Engineer: What surface does the binder cover on this DUF2383 domain-containing protein from Clostridia?

The target sequence is MENNDTVKLLIECNSGIKMGEDAIKKVLPRTKSRDMREALESTKNTHASLADEAHAELKNAGATTKDPHPIARMMSGMKIRTKMMMNPSDKTVAHLMTDGCDMGIKSIYSYLNEYPKASRASVDIAKRLIASEEYLEAKMRKHL

The starting 71-residue minibinder is HDDDESYDELLRRIRELVQRLKKALKNGNADPDEFREAADELLELIERNDMTPEVRREVEEEFEDLFAFFV

The predicted pose of the binder on its target:
């Protein structure tokens, strides 16, 4: 039986996962360093797997996967496209990914605190998302 | 002379769109469709127009101001 906190946490995780996938897709074509490209590809794959898990749980609960933050998603996309258009470099990619990972990690912890009754499965998805963001951020640091 | 006039019009339109986006962010009740429409036009303007280093710097300043509202 899915509770309200579980659905709310999964909706937010799915939103963050999709935003991260969008960001990675926008920077990959212009990212040159092999280690950056490998980290981005690995993180994109992990996000896709976590999205599948979150989607399956939401579908089982009869819940929508509609993005609860459409303006934030549009702003994020606009920021990435603009910065890459103006100054396409591995340094720009590192700054964008670091900013996104910081915001994502902060948001997920806030949601975990806000939704304390979320199921163990949904909390596991959120924690694995945090770990994926931490991995990507660590890989970006030497390119700042 | 024609390049200067073209760039002035481009900057004017970019500033107009940035102000629309800023007002939408400030209002808290932004209509996502109206926001998308302005954002799409703004991105199209940047993508379709070549910019000198000077124009690029002014456009970057407008975007940095906009992004500071969003953080």
């Amino acid at each position: 039986m899915e509770n309200n906190d579980t659905v709310k946490l999964l909706i937010e995780c799915n939103s963050g996962i999709k935003m991260g996938e969008d960001a990675i897709k926008k920077v990959l074509p212009r990212t040159k360093s092999r280690d950056m490209r490998e980290a981005l590809e690995s993180t994109k794959n992990t996000h896709a797997s976590l999205a599948d898990e979150a989607h399956a749980e939401l579908k089982n609960a009869g819940a929508t996967t509609k993005d609860p933050h459409p303006i934030a998603r549009m702003m994020s996309g606009m920021k990435i496209r603009t910065k890459m258009m103006m100054n396409p470099s591995d340094k720009t990619v590192a700054h964008l990914m670091t900013d996104g990972c910081d915001m994502g990690i902060k948001s997920i912890y806030s949601y975990l605190n806000e939704y304390p009754k979320a199921s163990r499965a949904s909390v596991d998805i959120a924690k694995r998302l945090i770990a994926s963001e931490e991995y990507l951020e660590a890989k970006m640091r030497k390119h700042l | 002379h024609d390049d200067d006039e073209s760039y002035d019009e481009l900057l004017r339109r970019i500033r107009e769109l940035v102000q629309r986006l800023k007002k939408a962010l400030k209002n808290g009740n932004a209509d996502p469709d109206e926001f998308r429409e302005a954002a799409d036009e703004l991105l199209e303007l940047i993508e379709r127009n070549d910019m000198t280093p000077e124009v690029r710097r002014e456009v970057e300043e407008e975007f940095e101001d906009l992004f500071a509202f969003f953080v």

Analyst: A methionine-rich helical stretch: the target's Met74, Met75, Met78, Met85 and Met86, with Arg81, Thr82 and Lys83 among them. Every structure and binding effect here comes from computation, not experiment. Each variant carries swaps in the template, meaning the best binder so far.

Engineer: Tighter or looser binding with asparagine in place of the binder's Glu47?

Analyst: Predicted looser, with no reliable pose. Glu47, in the second helix, forms a salt bridge with the target's Arg81 and touches Met85. Short, neutral asparagine probably forfeits that pairing.

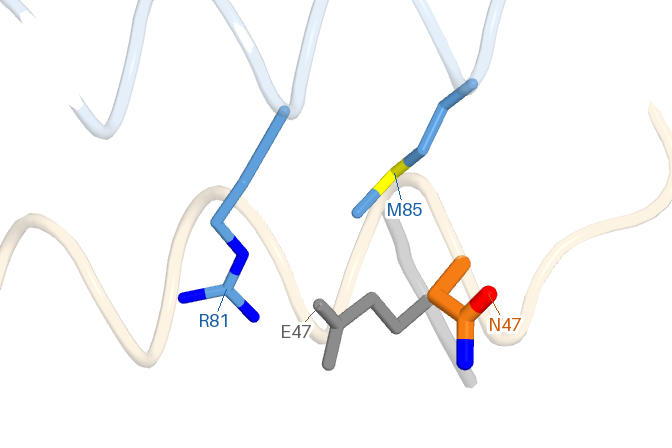
Asparagine in place of Glu47 near Arg81 and Met85, with the old side chain gray, the new orange and target residues blue. In every panel, a dashed line is a polar contact in that particular model; the description keeps to bonds found in a majority of the models.

Engineer: Good or bad for binding: aspartate in place of Leu66 and lysine in place of Phe67?

Analyst: Very bad, by prediction, and the pose is uncertain. Both third-helix residues meet the target's Met75, and Phe67 extends across Met78, Lys79, Thr82 and Lys83. Charges likely suit this greasy patch poorly.

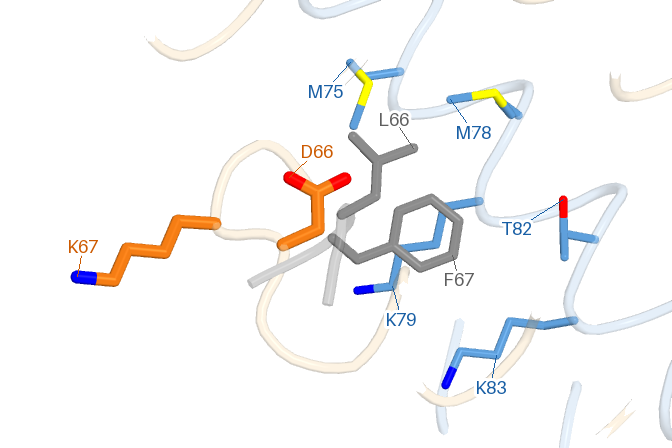
Aspartate at 66 and lysine at 67, overlaid on the earlier pose near target Met75, Met78 and Lys79.

Engineer: Would alanine in place of Met51 and leucine in place of Glu60 mature affinity?

Analyst: No, predicted affinity erodes sharply. Loop residue Met51 and third-helix Glu60 both enclose the target's Met86. Alanine may leave a gap, but no dependable pose emerges to check.

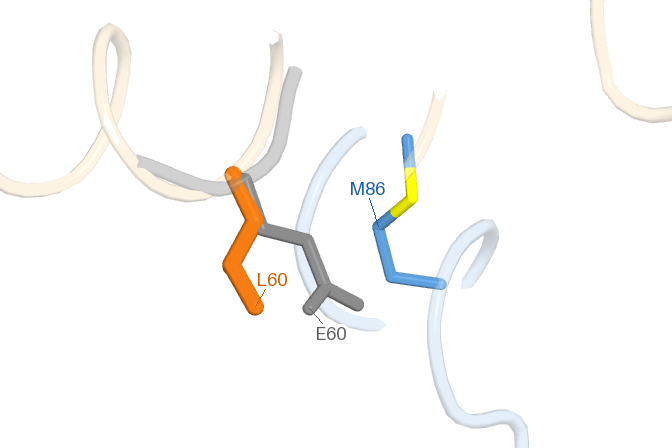
Leucine in place of Glu60 near target Met86.

Engineer: What is the impact of leucine in place of Phe63 and arginine in place of Leu66?

Analyst: Strongly negative, most likely, with the modelled placement unresolved. Phe63 covers the target's Met78 and Thr82, and Leu66 its Met75. Charge at 66 is again a suspect, though not isolated.

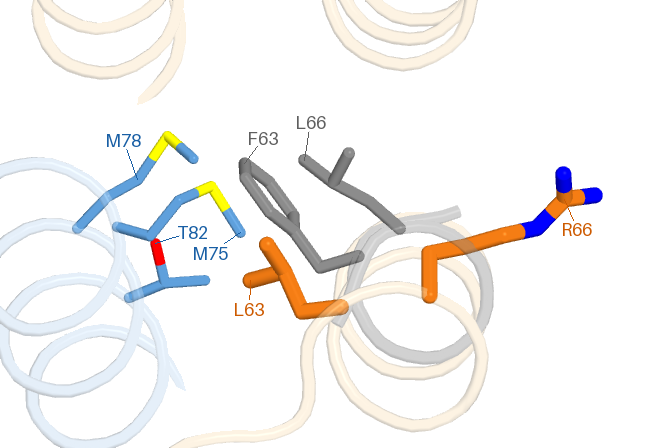
Leucine at 63 and arginine at 66, overlaid on the earlier pose near target Met75, Met78 and Thr82.

Engineer: What happens with methionine in place of Arg36 and leucine in place of Ile46?

Analyst: Predicted binding gets much weaker. Along the second helix, Arg36 lies against the target's Met74, and Ile46 against Met85 and Met86. Both replacements could make hydrophobic contacts, and without a trustworthy pose the loss is unexplained.

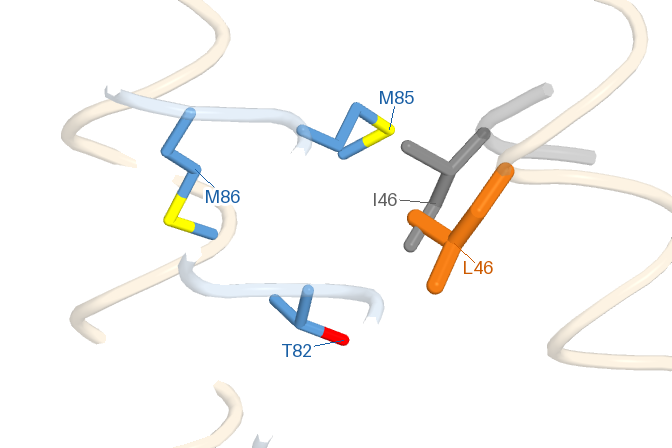
Leucine in place of Ile46 near target Thr82, Met85 and Met86.

Engineer: Does lysine in place of Val59, with isoleucine in place of Glu64, improve on the template?

Analyst: No, it's a long step backward in the model, with no settled pose. One swap puts charge where Val59 touches the target's Met86; the other removes Glu64's salt bridge to its Lys83. Either could hurt.

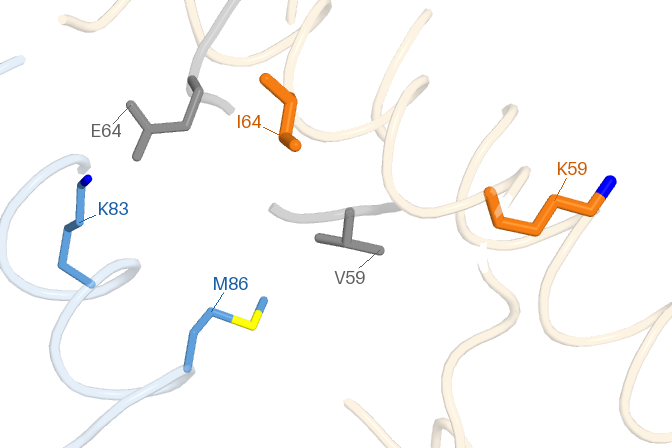
Lysine at 59 and isoleucine at 64, overlaid on the earlier pose near target Lys83 and Met86.

Engineer: Tighter or looser with glutamine in place of Phe35 and tyrosine in place of Arg56?

Analyst: Far looser, as computed, and the pose is doubtful. Phe35 spans the target's Ile71, Met74 and Met75, while Arg56 hydrogen-bonds to its Met86 backbone. The pair may weaken both ends of the interface.

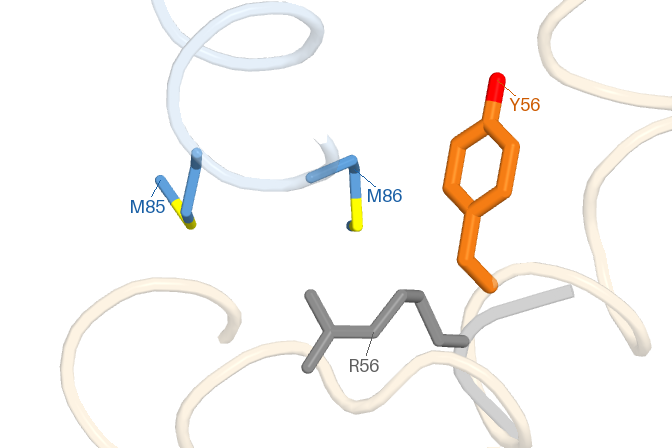
Tyrosine in place of Arg56, overlaid on the earlier pose near target Met85 and Met86.

Engineer: Good or bad: alanine in place of Leu25 and arginine in place of Leu43?

Analyst: Predicted very bad, with no credible pose. First-helix Leu25 touches the target's Met75; second-helix Leu43 touches its Met78 and Arg81. Alanine offers less surface, and the new arginine may repel Arg81.

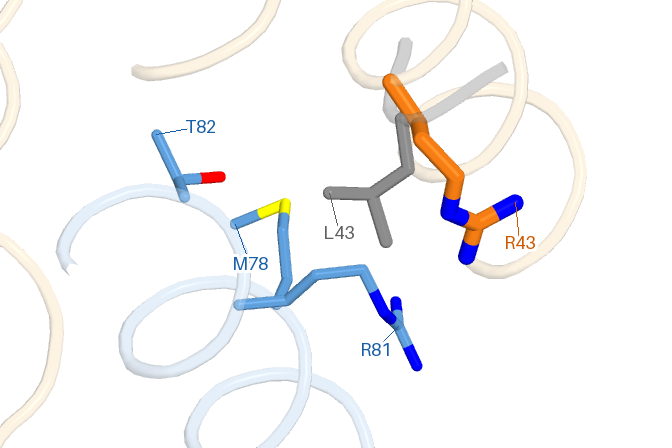
Arginine in place of Leu43 near target Met78, Arg81 and Thr82.

Engineer: Would proline in place of Ala30 mature affinity?

Analyst: No, predicted affinity stays about flat. This loop position goes from grazing the target's Ile71 to resting against it, but binder Pro32 loses target Pro70, perhaps cancelling the gain. The template stays.

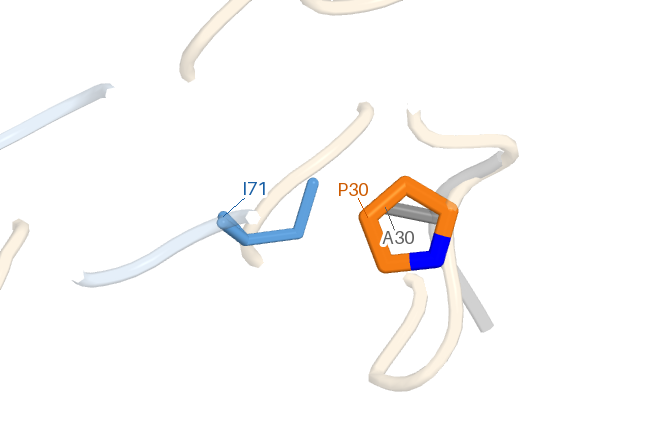
Proline in place of Ala30 near target Ile71.

Engineer: How would you describe isoleucine in place of Glu47 with aspartate in place of Glu60?

Analyst: Heavily negative in prediction, leaving the pose unclear. Isoleucine cannot form Glu47's salt bridge with the target's Arg81, and aspartate has less chain to lay against its Met86.

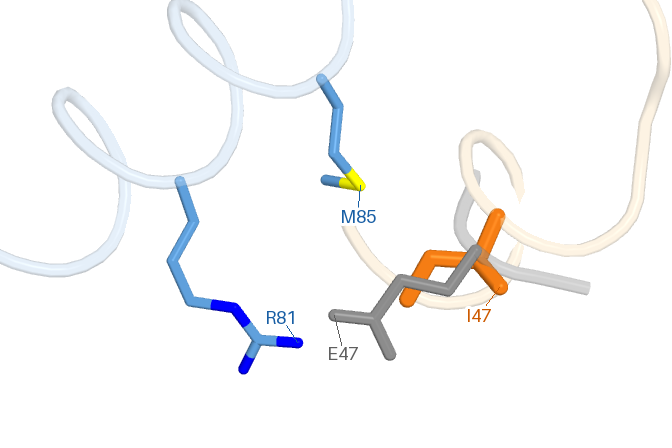
Isoleucine in place of Glu47 near target Arg81 and Met85.

Engineer: What if we go with leucine in place of Val59 and aspartate in place of Glu60?

Analyst: Binding is expected to weaken, again without a firm pose. Both original residues touch the target's Met86. Lengthening one and shortening the other may spoil that fit.

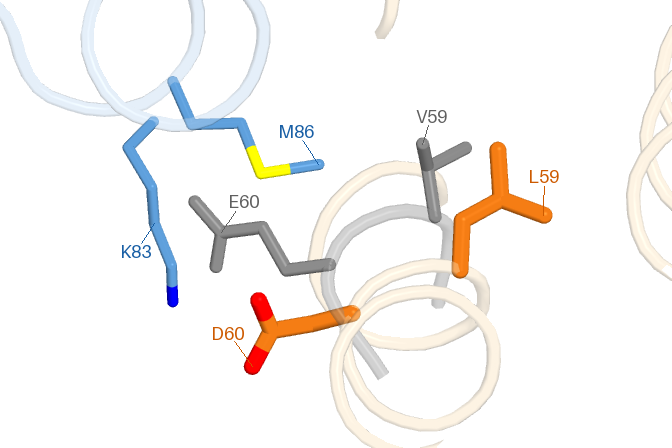
Leucine at 59 and aspartate at 60 near target Lys83 and Met86.

Engineer: Is valine in place of Leu25, with tryptophan in place of Phe67, an improvement?

Analyst: No, a large predicted setback, with no convincing placement. Both originals contact the target's Met75. Valine may fall short, or tryptophan may crowd the surface around Met78 and Thr82.

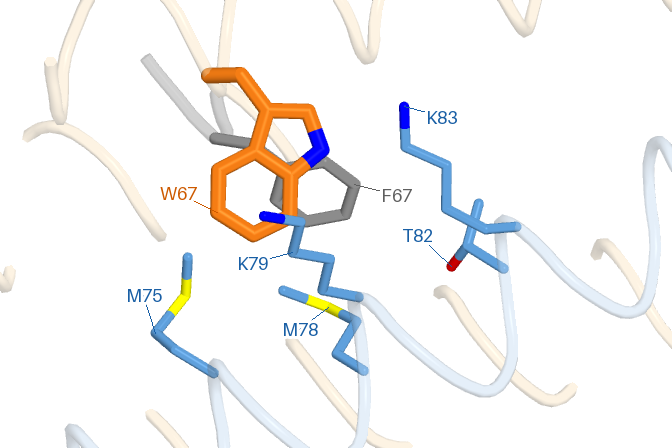
Tryptophan in place of Phe67, overlaid on the earlier pose near target Met75, Met78 and Thr82.

Engineer: Tighter or looser with leucine in place of Phe63 alone?

Analyst: Predicted tighter, so this becomes the template. Leucine keeps the target's Thr82 but loses Met78, while binder Pro32 and Ile46 lose target Pro70 and Met86, respectively. Those losses don't explain the gain. The result does suggest that arginine at 66 drove the earlier pair's decline.

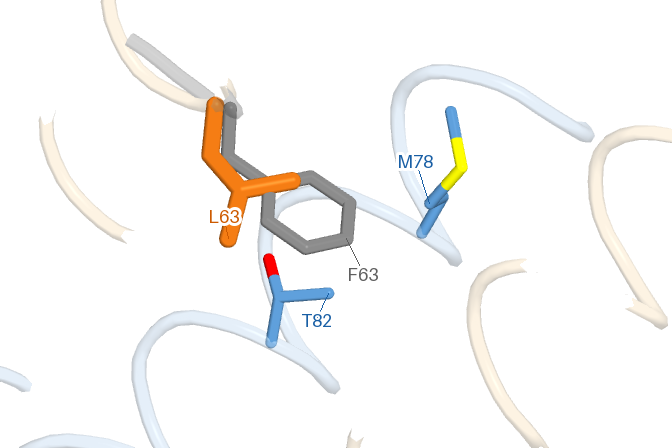
Leucine in place of Phe63 near target Met78 and Thr82.

Engineer: Good or bad: glutamine in place of Arg36?

Analyst: Bad, in the prediction. Both residues lie against the target's Met74, so the contacts don't explain it.

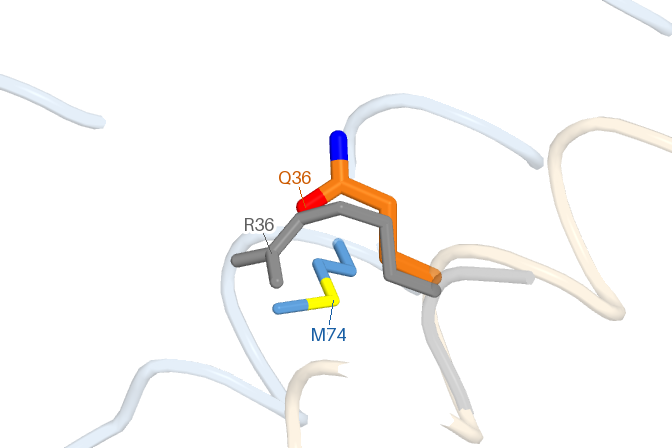
Glutamine in place of Arg36 near target Met74.

Engineer: Would isoleucine in place of Leu25 and alanine in place of Val71 mature affinity?

Analyst: No, modelled affinity is roughly level, and the template stays. Isoleucine only brushes the target's Met75, which leucine met fully, and the binder's last residue loses a faint contact with target Met103. Together these losses seem tolerable.

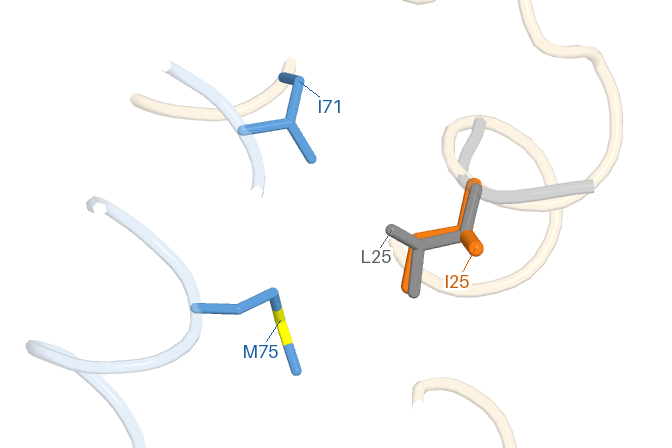
Isoleucine in place of Leu25 near target Ile71 and Met75.

Engineer: What is the impact of glutamate in place of Leu43 and tyrosine in place of Phe67?

Analyst: Positive, by prediction, and both carry forward. Glu43 keeps the target's Met78 and Arg81, loses Met85 and adds a salt bridge to Arg81. Tyr67 keeps target Met75, Met78 and Lys79, adds Lys83 and hydrogen-bonds to Thr82. Binder Ile46 gains target Thr82 and Met86, while Leu63 loses Thr82. Both swaps plausibly help by adding a polar partner while retaining packing, but their shares can't be separated.

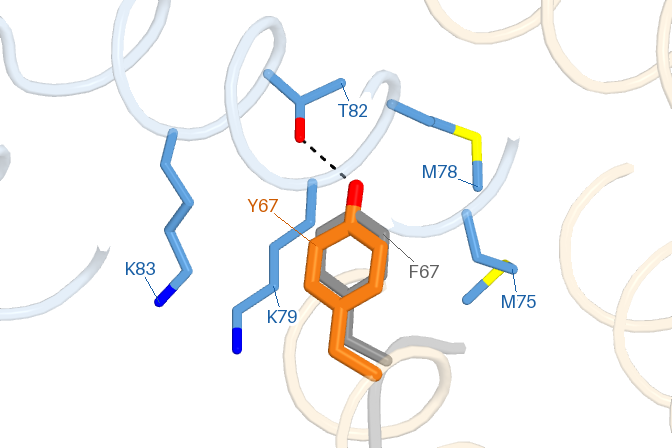
Tyrosine in place of Phe67 near target Met75, Met78, Lys79, Thr82 and Lys83.

Engineer: What happens with phenylalanine in place of Ala39 and aspartate in place of Glu43?

Analyst: Predicted binding weakens greatly, and the pose becomes unreliable. Second-helix Ala39 only skims the target's Met78, yet a ring may overfill the space. Aspartate may also be too short to pair well with target Arg81.

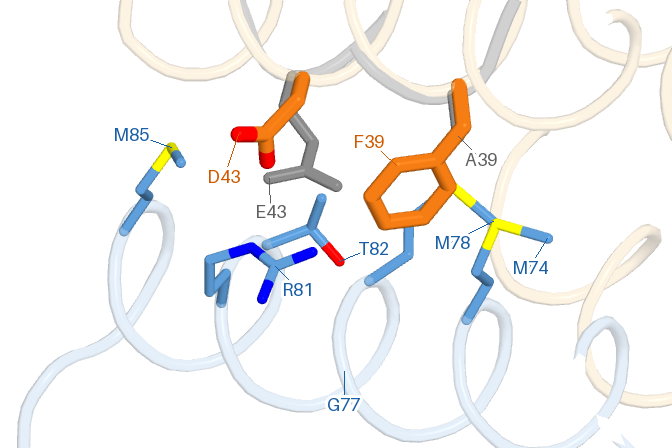
Phenylalanine at 39 and aspartate at 43, overlaid on the earlier pose near target Met74, Met78 and Arg81.

Engineer: Does isoleucine in place of Ala39, with alanine in place of Phe70, improve on the template?

Analyst: Yes, a predicted improvement, and both are kept. Ile39 now nestles against the target's Met74 and Met78, while Ala70 retains its Met75 but loses Ala72. Binder Glu43 shifts from target Met78 to Met85, Leu66 gains Met78, Leu21 loses it, and Tyr67 loses Met75. Isoleucine plausibly fills a gap, though neither swap is isolated.

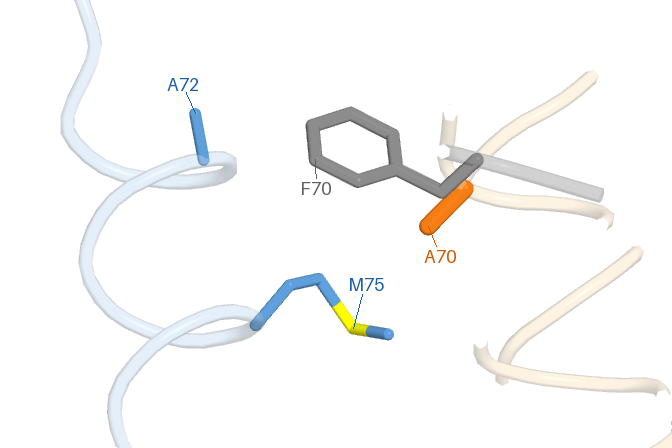
Alanine in place of Phe70 near target Ala72 and Met75.

Engineer: Which design comes out best overall?

Analyst: That one, carrying Ile39, Glu43, Leu63, Tyr67 and Ala70. It is predicted to bind far better than the start, with a confidently modelled interface.

Its sequence is HDDDESYDELLRRIRELVQRLKKALKNGNADPDEFREAIDELEELIERNDMTPEVRREVEEELEDLYAFAV

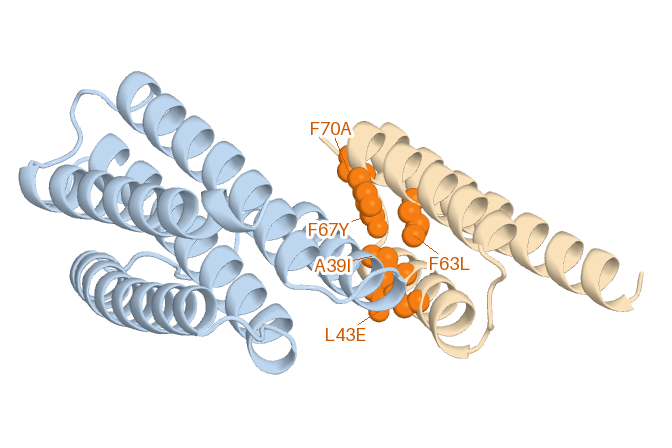
The final complex, with the target pale blue, the binder pale orange and side chains differing from the start as orange spheres.

Engineer: So what does this target want from a binder?

Analyst: The predictions favor well-sized hydrophobic side chains over its methionines. The binder's Leu25, Phe35, Ile39 and Leu66 cover the target's Met74, Met75 and Met78, with Arg36 alongside. Binder Ile46, Met51, Val59 and Glu60 surround target Met86. Polar partners complete the fit: binder Glu43 and Glu64 pair with target Arg81 and Lys83, Tyr67 hydrogen-bonds to Thr82, and Arg56 to the Met86 backbone.

They favor leucine over phenylalanine at binder position 63, and disfavor glutamine at 36 and, in the starting design, asparagine at 47. More tentatively, since the evidence comes from paired swaps, they argue against charge at 59, 66 or 67, arginine at 43, shortening the glutamates at 43 or 60, and bulk such as phenylalanine at 39 or tryptophan at 67.